# Designing a nanobody against a Tsi6 family immunity protein

The target is a Tsi6 family immunity protein from an unclassified Microbulbifer.

Target sequence: MNYSDVEDCADRALEAVVGLESKHGKSPVLESIKNQMIFVRDNARVGKNPVDELPDGKSFTFGILSSREFASPEELLVKEKLNRVARLLF

Starting nanobody, numbered sequentially rather than by an antibody scheme: QVQLQQSGGGLVQAGGSLRLSCAASGRDVSYLWFGWFRQAPGKEREFVGGIIGGDDYTTYADSVRGRFTISRDDAKATVYLQMNSLKPEDTAVYYCATKDDGLIGTKPENYAIWGQGTQVTVSS

All structures and changes in binding described here were predicted by a computational model, not measured.

## CDR2 and the target's helical surface

The first trial, Ile52Leu in the binder's CDR2, was predicted to be neutral. Isoleucine had rested against the target's Thr61 and Leu65, whereas leucine lay against Ile64 and Leu65. Nearby, the binder's Gly53 gained a backbone hydrogen bond to target Arg68, and its Asp55 formed a salt bridge with the same arginine. These additions brought no net benefit, a reminder that extra contacts need not mean a better design. The starting sequence remained the working design.

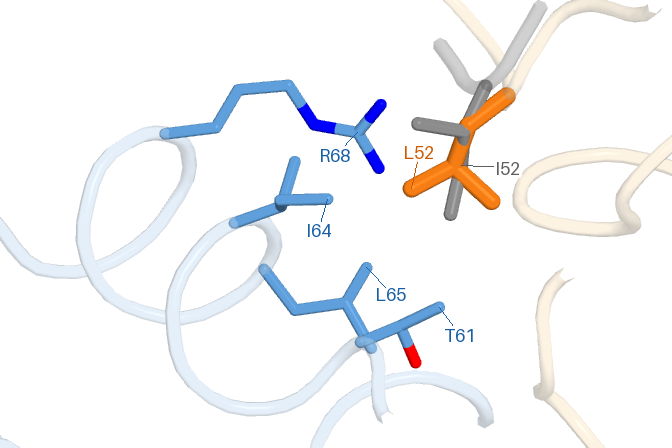
Ile52Leu beside target Thr61, Ile64, Leu65 and Arg68, with the old side chain in gray, the new one in orange and target residues in blue. In every panel, a dashed line is a polar contact in that particular model; only those that persist from model to model count as bonds in the text.

Tyr57Ser, also in CDR2, was predicted to be strongly deleterious. The tyrosine had leaned on target Ile64, and with serine in its place the model could not position the nanobody reliably. Losing a large ring from a hydrophobic neighbor was a plausible cause, and the substitution was set aside.

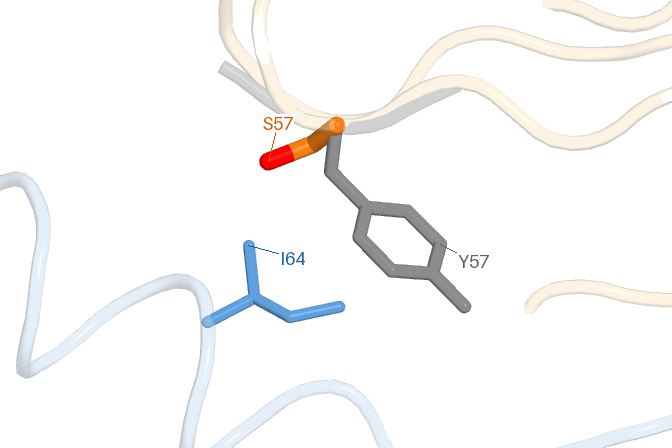
Tyr57Ser near target Ile64, with the variant laid onto the earlier design's pose.

## The target loop around Lys58

The combination Tyr57Ser+Lys99Asp was predicted to be beneficial. Ser57 only grazed target Ile64, but in CDR3, position 99 went from holding a positive charge near the target's Lys58 to forming a salt bridge with it. The binder's Asn110 also gained a backbone hydrogen bond to Lys58, while its Leu103 lost contact with target Ser59 and Phe60. Since Tyr57Ser alone had fared so poorly, the gain most likely came from turning repulsion into attraction at position 99. Both substitutions entered the working design.

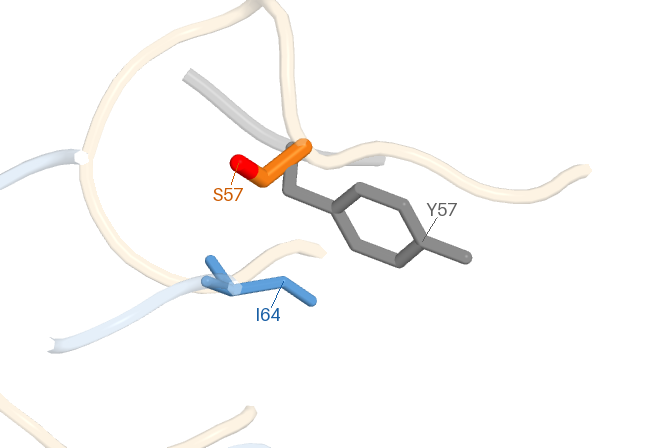
The Tyr57Ser substitution of this pair, beside target Ile64.

A large deleterious effect was predicted for Asp101Glu in CDR3. The binder's Asp101 had formed its own salt bridge with target Lys58, and the glutamate variant yielded no dependable model of the complex. Because the charge was unchanged, the result suggested that the reach and shape of the side chain mattered. Aspartate stayed.

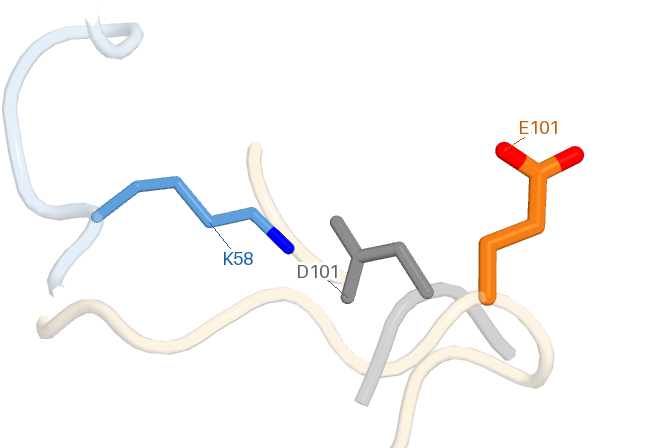
Asp101Glu near target Lys58, with the variant superimposed on the earlier design's pose.

Thr106Glu+Asn110Phe, both in CDR3, was predicted to be highly deleterious. The binder's Thr106 had hydrogen-bonded to the backbone of target Gly57 through both its main chain and its side chain. Asn110 had bonded to the backbone of target Asp56 and nestled against Gly57 and Lys58. The variant's placement was uncertain. Small polar side chains suit an exposed backbone, and neither a carboxylate nor a phenyl ring can normally donate a hydrogen bond, but the two effects could not be separated. Neither substitution was kept.

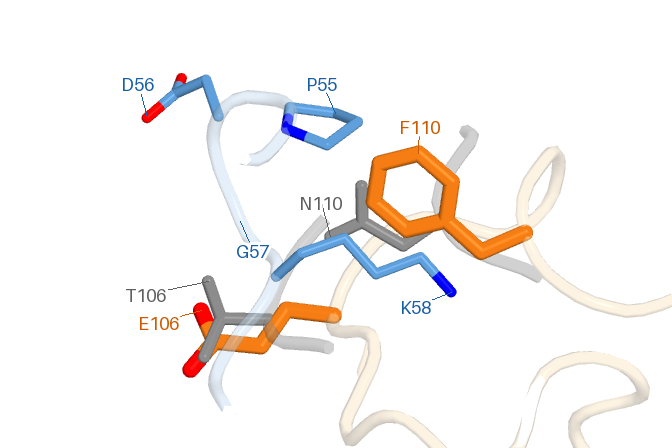
Thr106Glu+Asn110Phe beside target Pro55, Asp56, Gly57 and Lys58.

## Side chains facing the target's helices

For Ile52Lys, the prediction was strongly deleterious. In the working design, the binder's Ile52 sat against target Thr61, Ile64 and Leu65, and with lysine no convincing arrangement emerged. A charged group is costly to bury on such a nonpolar patch, and target Arg68 nearby may have added repulsion. Isoleucine was retained.

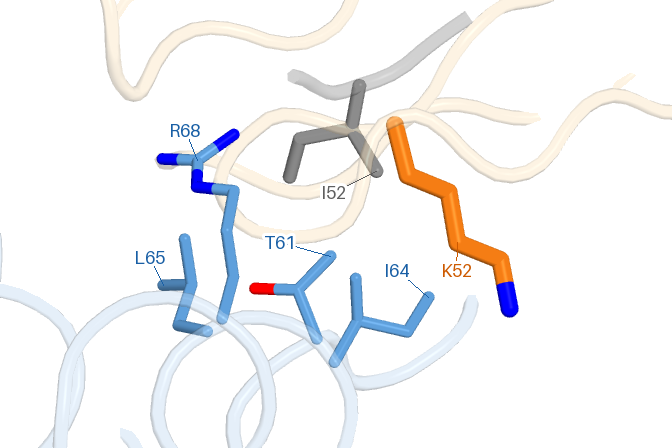
Ile52Lys among target Thr61, Ile64, Leu65 and Arg68, with the variant laid onto the earlier design's pose.

Tyr31Asp+Leu103Trp was predicted to be severely deleterious. Tyr31, in the binder's CDR1, had covered target Pro28 and Ser32, while Leu103 in CDR3 had lain against Gln36 and Lys58. The variant could not be docked with confidence. Aspartate offered little surface for a proline to rest on, and tryptophan may have been too bulky, so either could have been responsible. The pair was dropped.

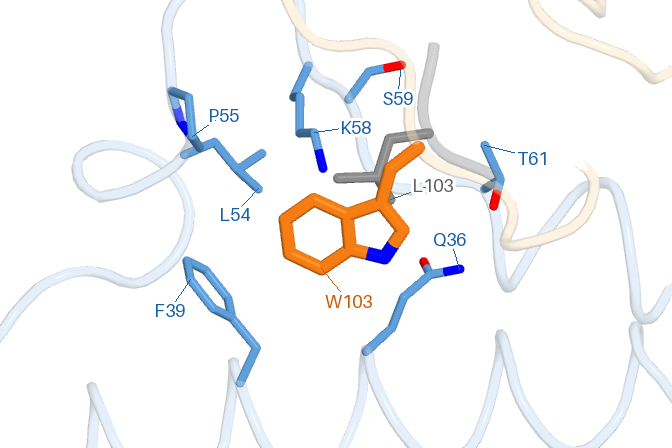
Leu103Trp near target Gln36, Phe39, Leu54, Lys58, Ser59 and Thr61.

The CDR3 substitution Gly102Phe was predicted to be deleterious by a wide margin. The backbone hydrogen bond from this position to target Thr61 survived, and the new ring reached target Ser32. However, the binder's Tyr31 lost its own contact with Ser32, and its Asp28 came away from target Pro28. The ring appeared to win its place by displacing CDR1, so glycine stayed.

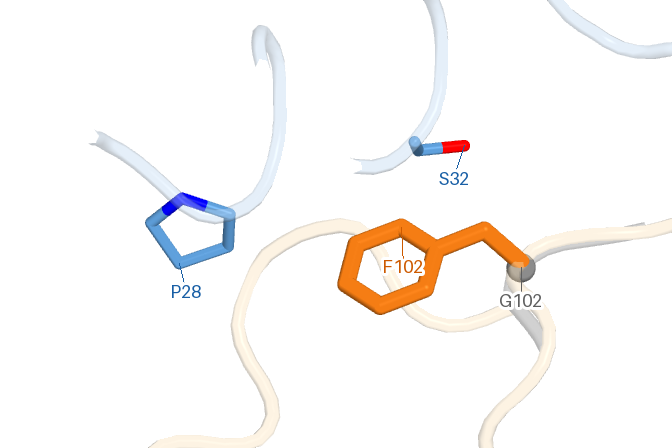
Gly102Phe beside target Pro28 and Ser32.

## CDR3 along the target's loop

Asn110His was predicted to be strongly deleterious. Asparagine's hydrogen bonds and close fit along target Asp56, Gly57 and Lys58 gave way to a complex that could not be modelled reliably. Histidine can also form hydrogen bonds, so polarity alone seemed insufficient. As with the earlier phenylalanine, a ring may have been a poor fit for this spot. The working design kept Asn110.

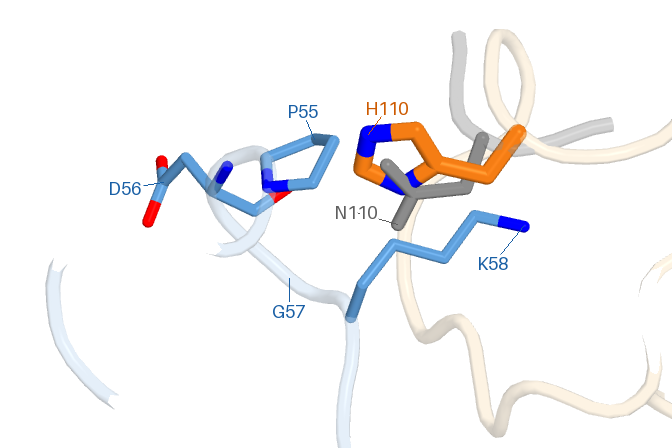
Asn110His beside target Pro55, Asp56, Gly57 and Lys58.

The model predicted Asp99Met+Leu103Ile to be highly deleterious. Methionine removed the charge that had paired with target Lys58, and isoleucine shifted the branch point of the side chain that had touched target Gln36 and Lys58. No trustworthy pose was found. The lost salt bridge was a reasonable suspect, although this trial could not apportion the effect. Both substitutions were discarded.

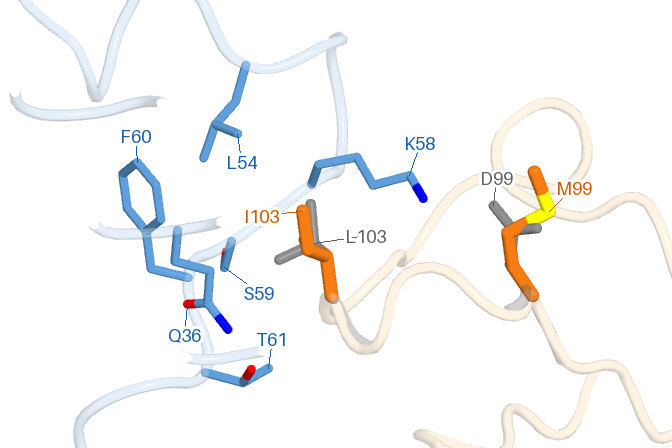
Asp99Met+Leu103Ile near target Gln36, Leu54, Lys58, Ser59, Phe60 and Thr61.

Tyr31His+Ile104Pro was predicted to have a large deleterious effect. The binder's Ile104 had shared a main-chain hydrogen bond with target Ser59 and rested on Ser59 and Thr61, while Tyr31 had contacted target Pro28 and Ser32. The variant's position was unresolved. Proline lacks an amide hydrogen and restricts the backbone, which could have disrupted the pairing with Ser59, but the smaller, more polar histidine may also have contributed. Neither was carried forward.

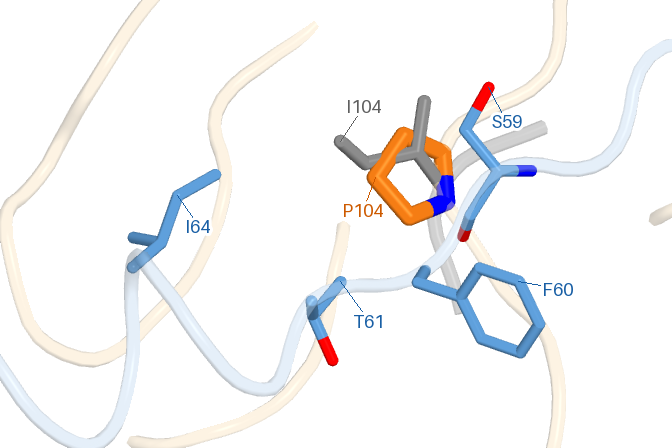
Ile104Pro near target Ser59, Phe60, Thr61 and Ile64, with the variant superimposed on the earlier design's pose.

## Across the helical patch and the Lys58 site

Ile52Leu, now tried alongside Ser57 and Asp99, was predicted to be beneficial. Leucine kept the contacts with target Ile64 and Leu65 but left Thr61. Elsewhere, the binder's Gly102 lost its hydrogen bond to Thr61, and Leu103 lost contact with target Lys58. These changes did not explain the gain. The same substitution had been neutral in the starting sequence, so its value apparently depended on the residues around it. Leu52 joined the working design.

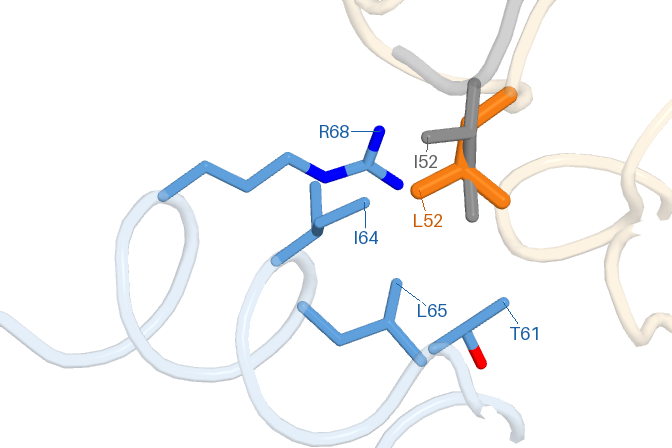
Ile52Leu in the updated design, beside target Thr61, Ile64, Leu65 and Arg68.

Asp101Gly was predicted to be severely deleterious. It deleted a carboxylate that had paired with target Lys58, and the model no longer settled on a clear complex. Together with the glutamate result, this suggested that position 101 needed both a negative charge and aspartate's particular geometry. The substitution was not kept.

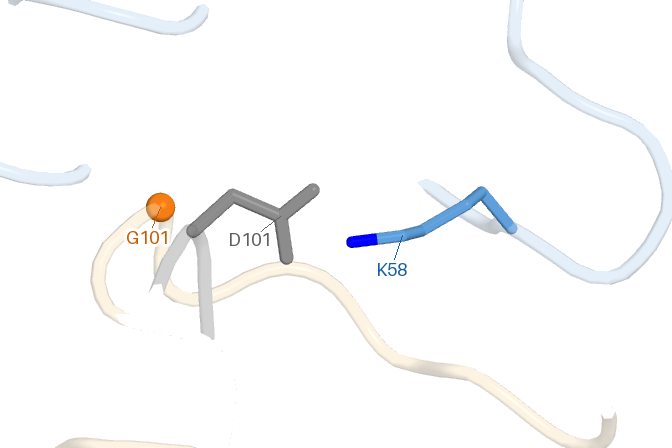
Asp101Gly near target Lys58.

The prediction for Asp99Gly was deleterious. The salt bridge to target Lys58 disappeared, and glycine made no lasting contact. The binder's Gly102 regained its bond to target Thr61 and Leu103 again touched Lys58, while Tyr31 slipped off target Ser32. This single substitution indicated that Asp99 offered an attraction of its own, beyond relieving the original lysine's repulsion. Aspartate remained.

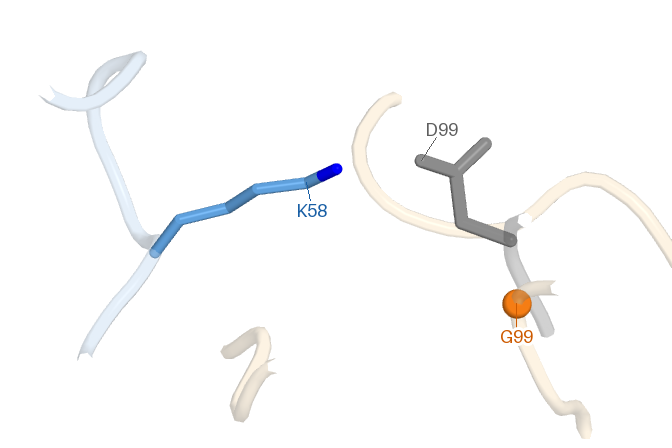
Asp99Gly near target Lys58.

Tyr31Arg+Gly102Asn was predicted to be strongly deleterious. The binder's Tyr31 had lain on target Pro28 and Ser32, and Gly102 had only brushed Thr61. The variant had no well-defined docking position. It exchanged an aromatic ring for a flexible charged chain and added bulk where phenylalanine had already been poorly tolerated, though neither effect was isolated. The working design was unchanged.

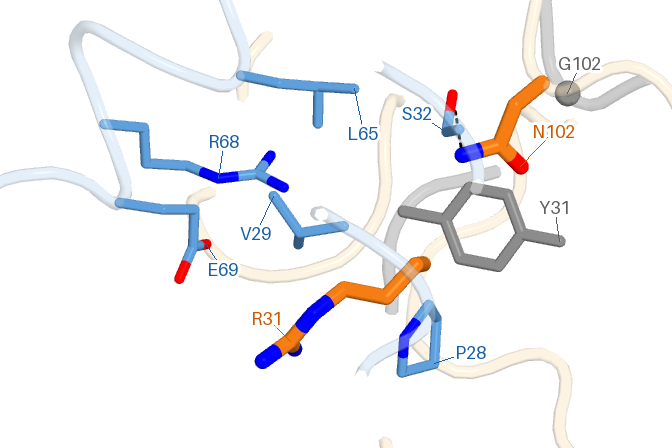
Tyr31Arg+Gly102Asn near target Pro28, Val29, Ser32, Leu65, Arg68 and Glu69.

Asp55Gly in CDR2 was predicted to be beneficial. The aspartate had made no persistent contact in the working design, and glycine came only lightly against target Arg68, so direct contacts explained little. Glycine's backbone freedom may have helped the loop settle. In the resulting model, the backbones of the binder's Ser30 and Gly53 hydrogen-bonded to Arg68. The substitution was kept.

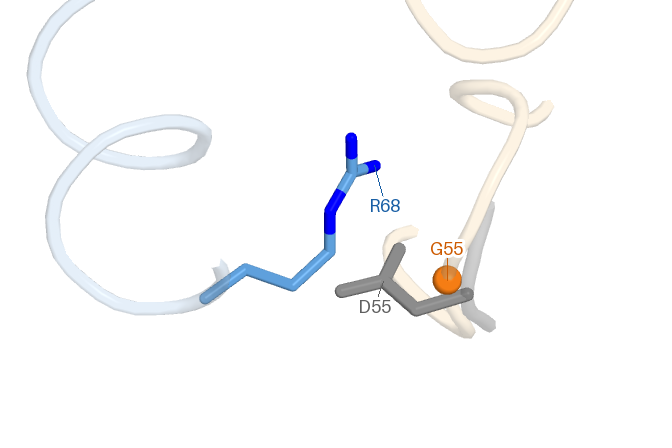
Asp55Gly near target Arg68.

## The interface as a whole

The best design carried Ile52Leu+Asp55Gly+Tyr57Ser+Lys99Asp. It was predicted to be a large improvement on the start, and its interface was modelled with confidence.

Final nanobody: QVQLQQSGGGLVQAGGSLRLSCAASGRDVSYLWFGWFRQAPGKEREFVGGILGGGDSTTYADSVRGRFTISRDDAKATVYLQMNSLKPEDTAVYYCATDDDGLIGTKPENYAIWGQGTQVTVSS

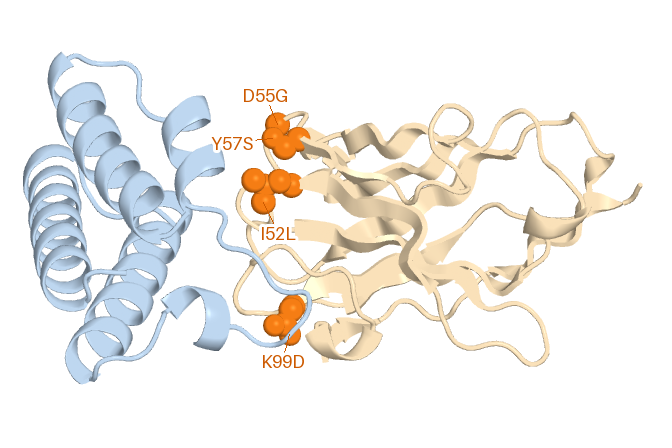
The final complex, with the target in pale blue, the binder in pale orange and the side chains that differ from the start as orange spheres.

The predictions favored a binder whose CDR3 met the target's Lys58 with aspartates at both 99 and 101. They also favored keeping the residues that followed the target loop from Asp56 to Ser59: Ile104 and Thr106 for backbone pairing, and a compact, polar Asn110. The binder's Lys107 formed a salt bridge with target Asp56, although it was never varied.

On the helical side, the predictions favored an aliphatic residue at binder position 52, ultimately leucine, against target Ile64 and Leu65, with glycines at 55 and 102. Tyr31 on target Pro28, Val29 and Ser32, and Leu103 on target Gln36 and Lys58, appeared worth preserving, though they were only ever replaced as part of a pair. Ser57 was carried along with Asp99 and showed no benefit of its own.

The changes to avoid, according to the model, were a lysine at 52 or 99, loss of either aspartate facing Lys58, a longer acid at 101, and rings at 102 or 110. Proline at 104 was suspect as well, on less direct evidence.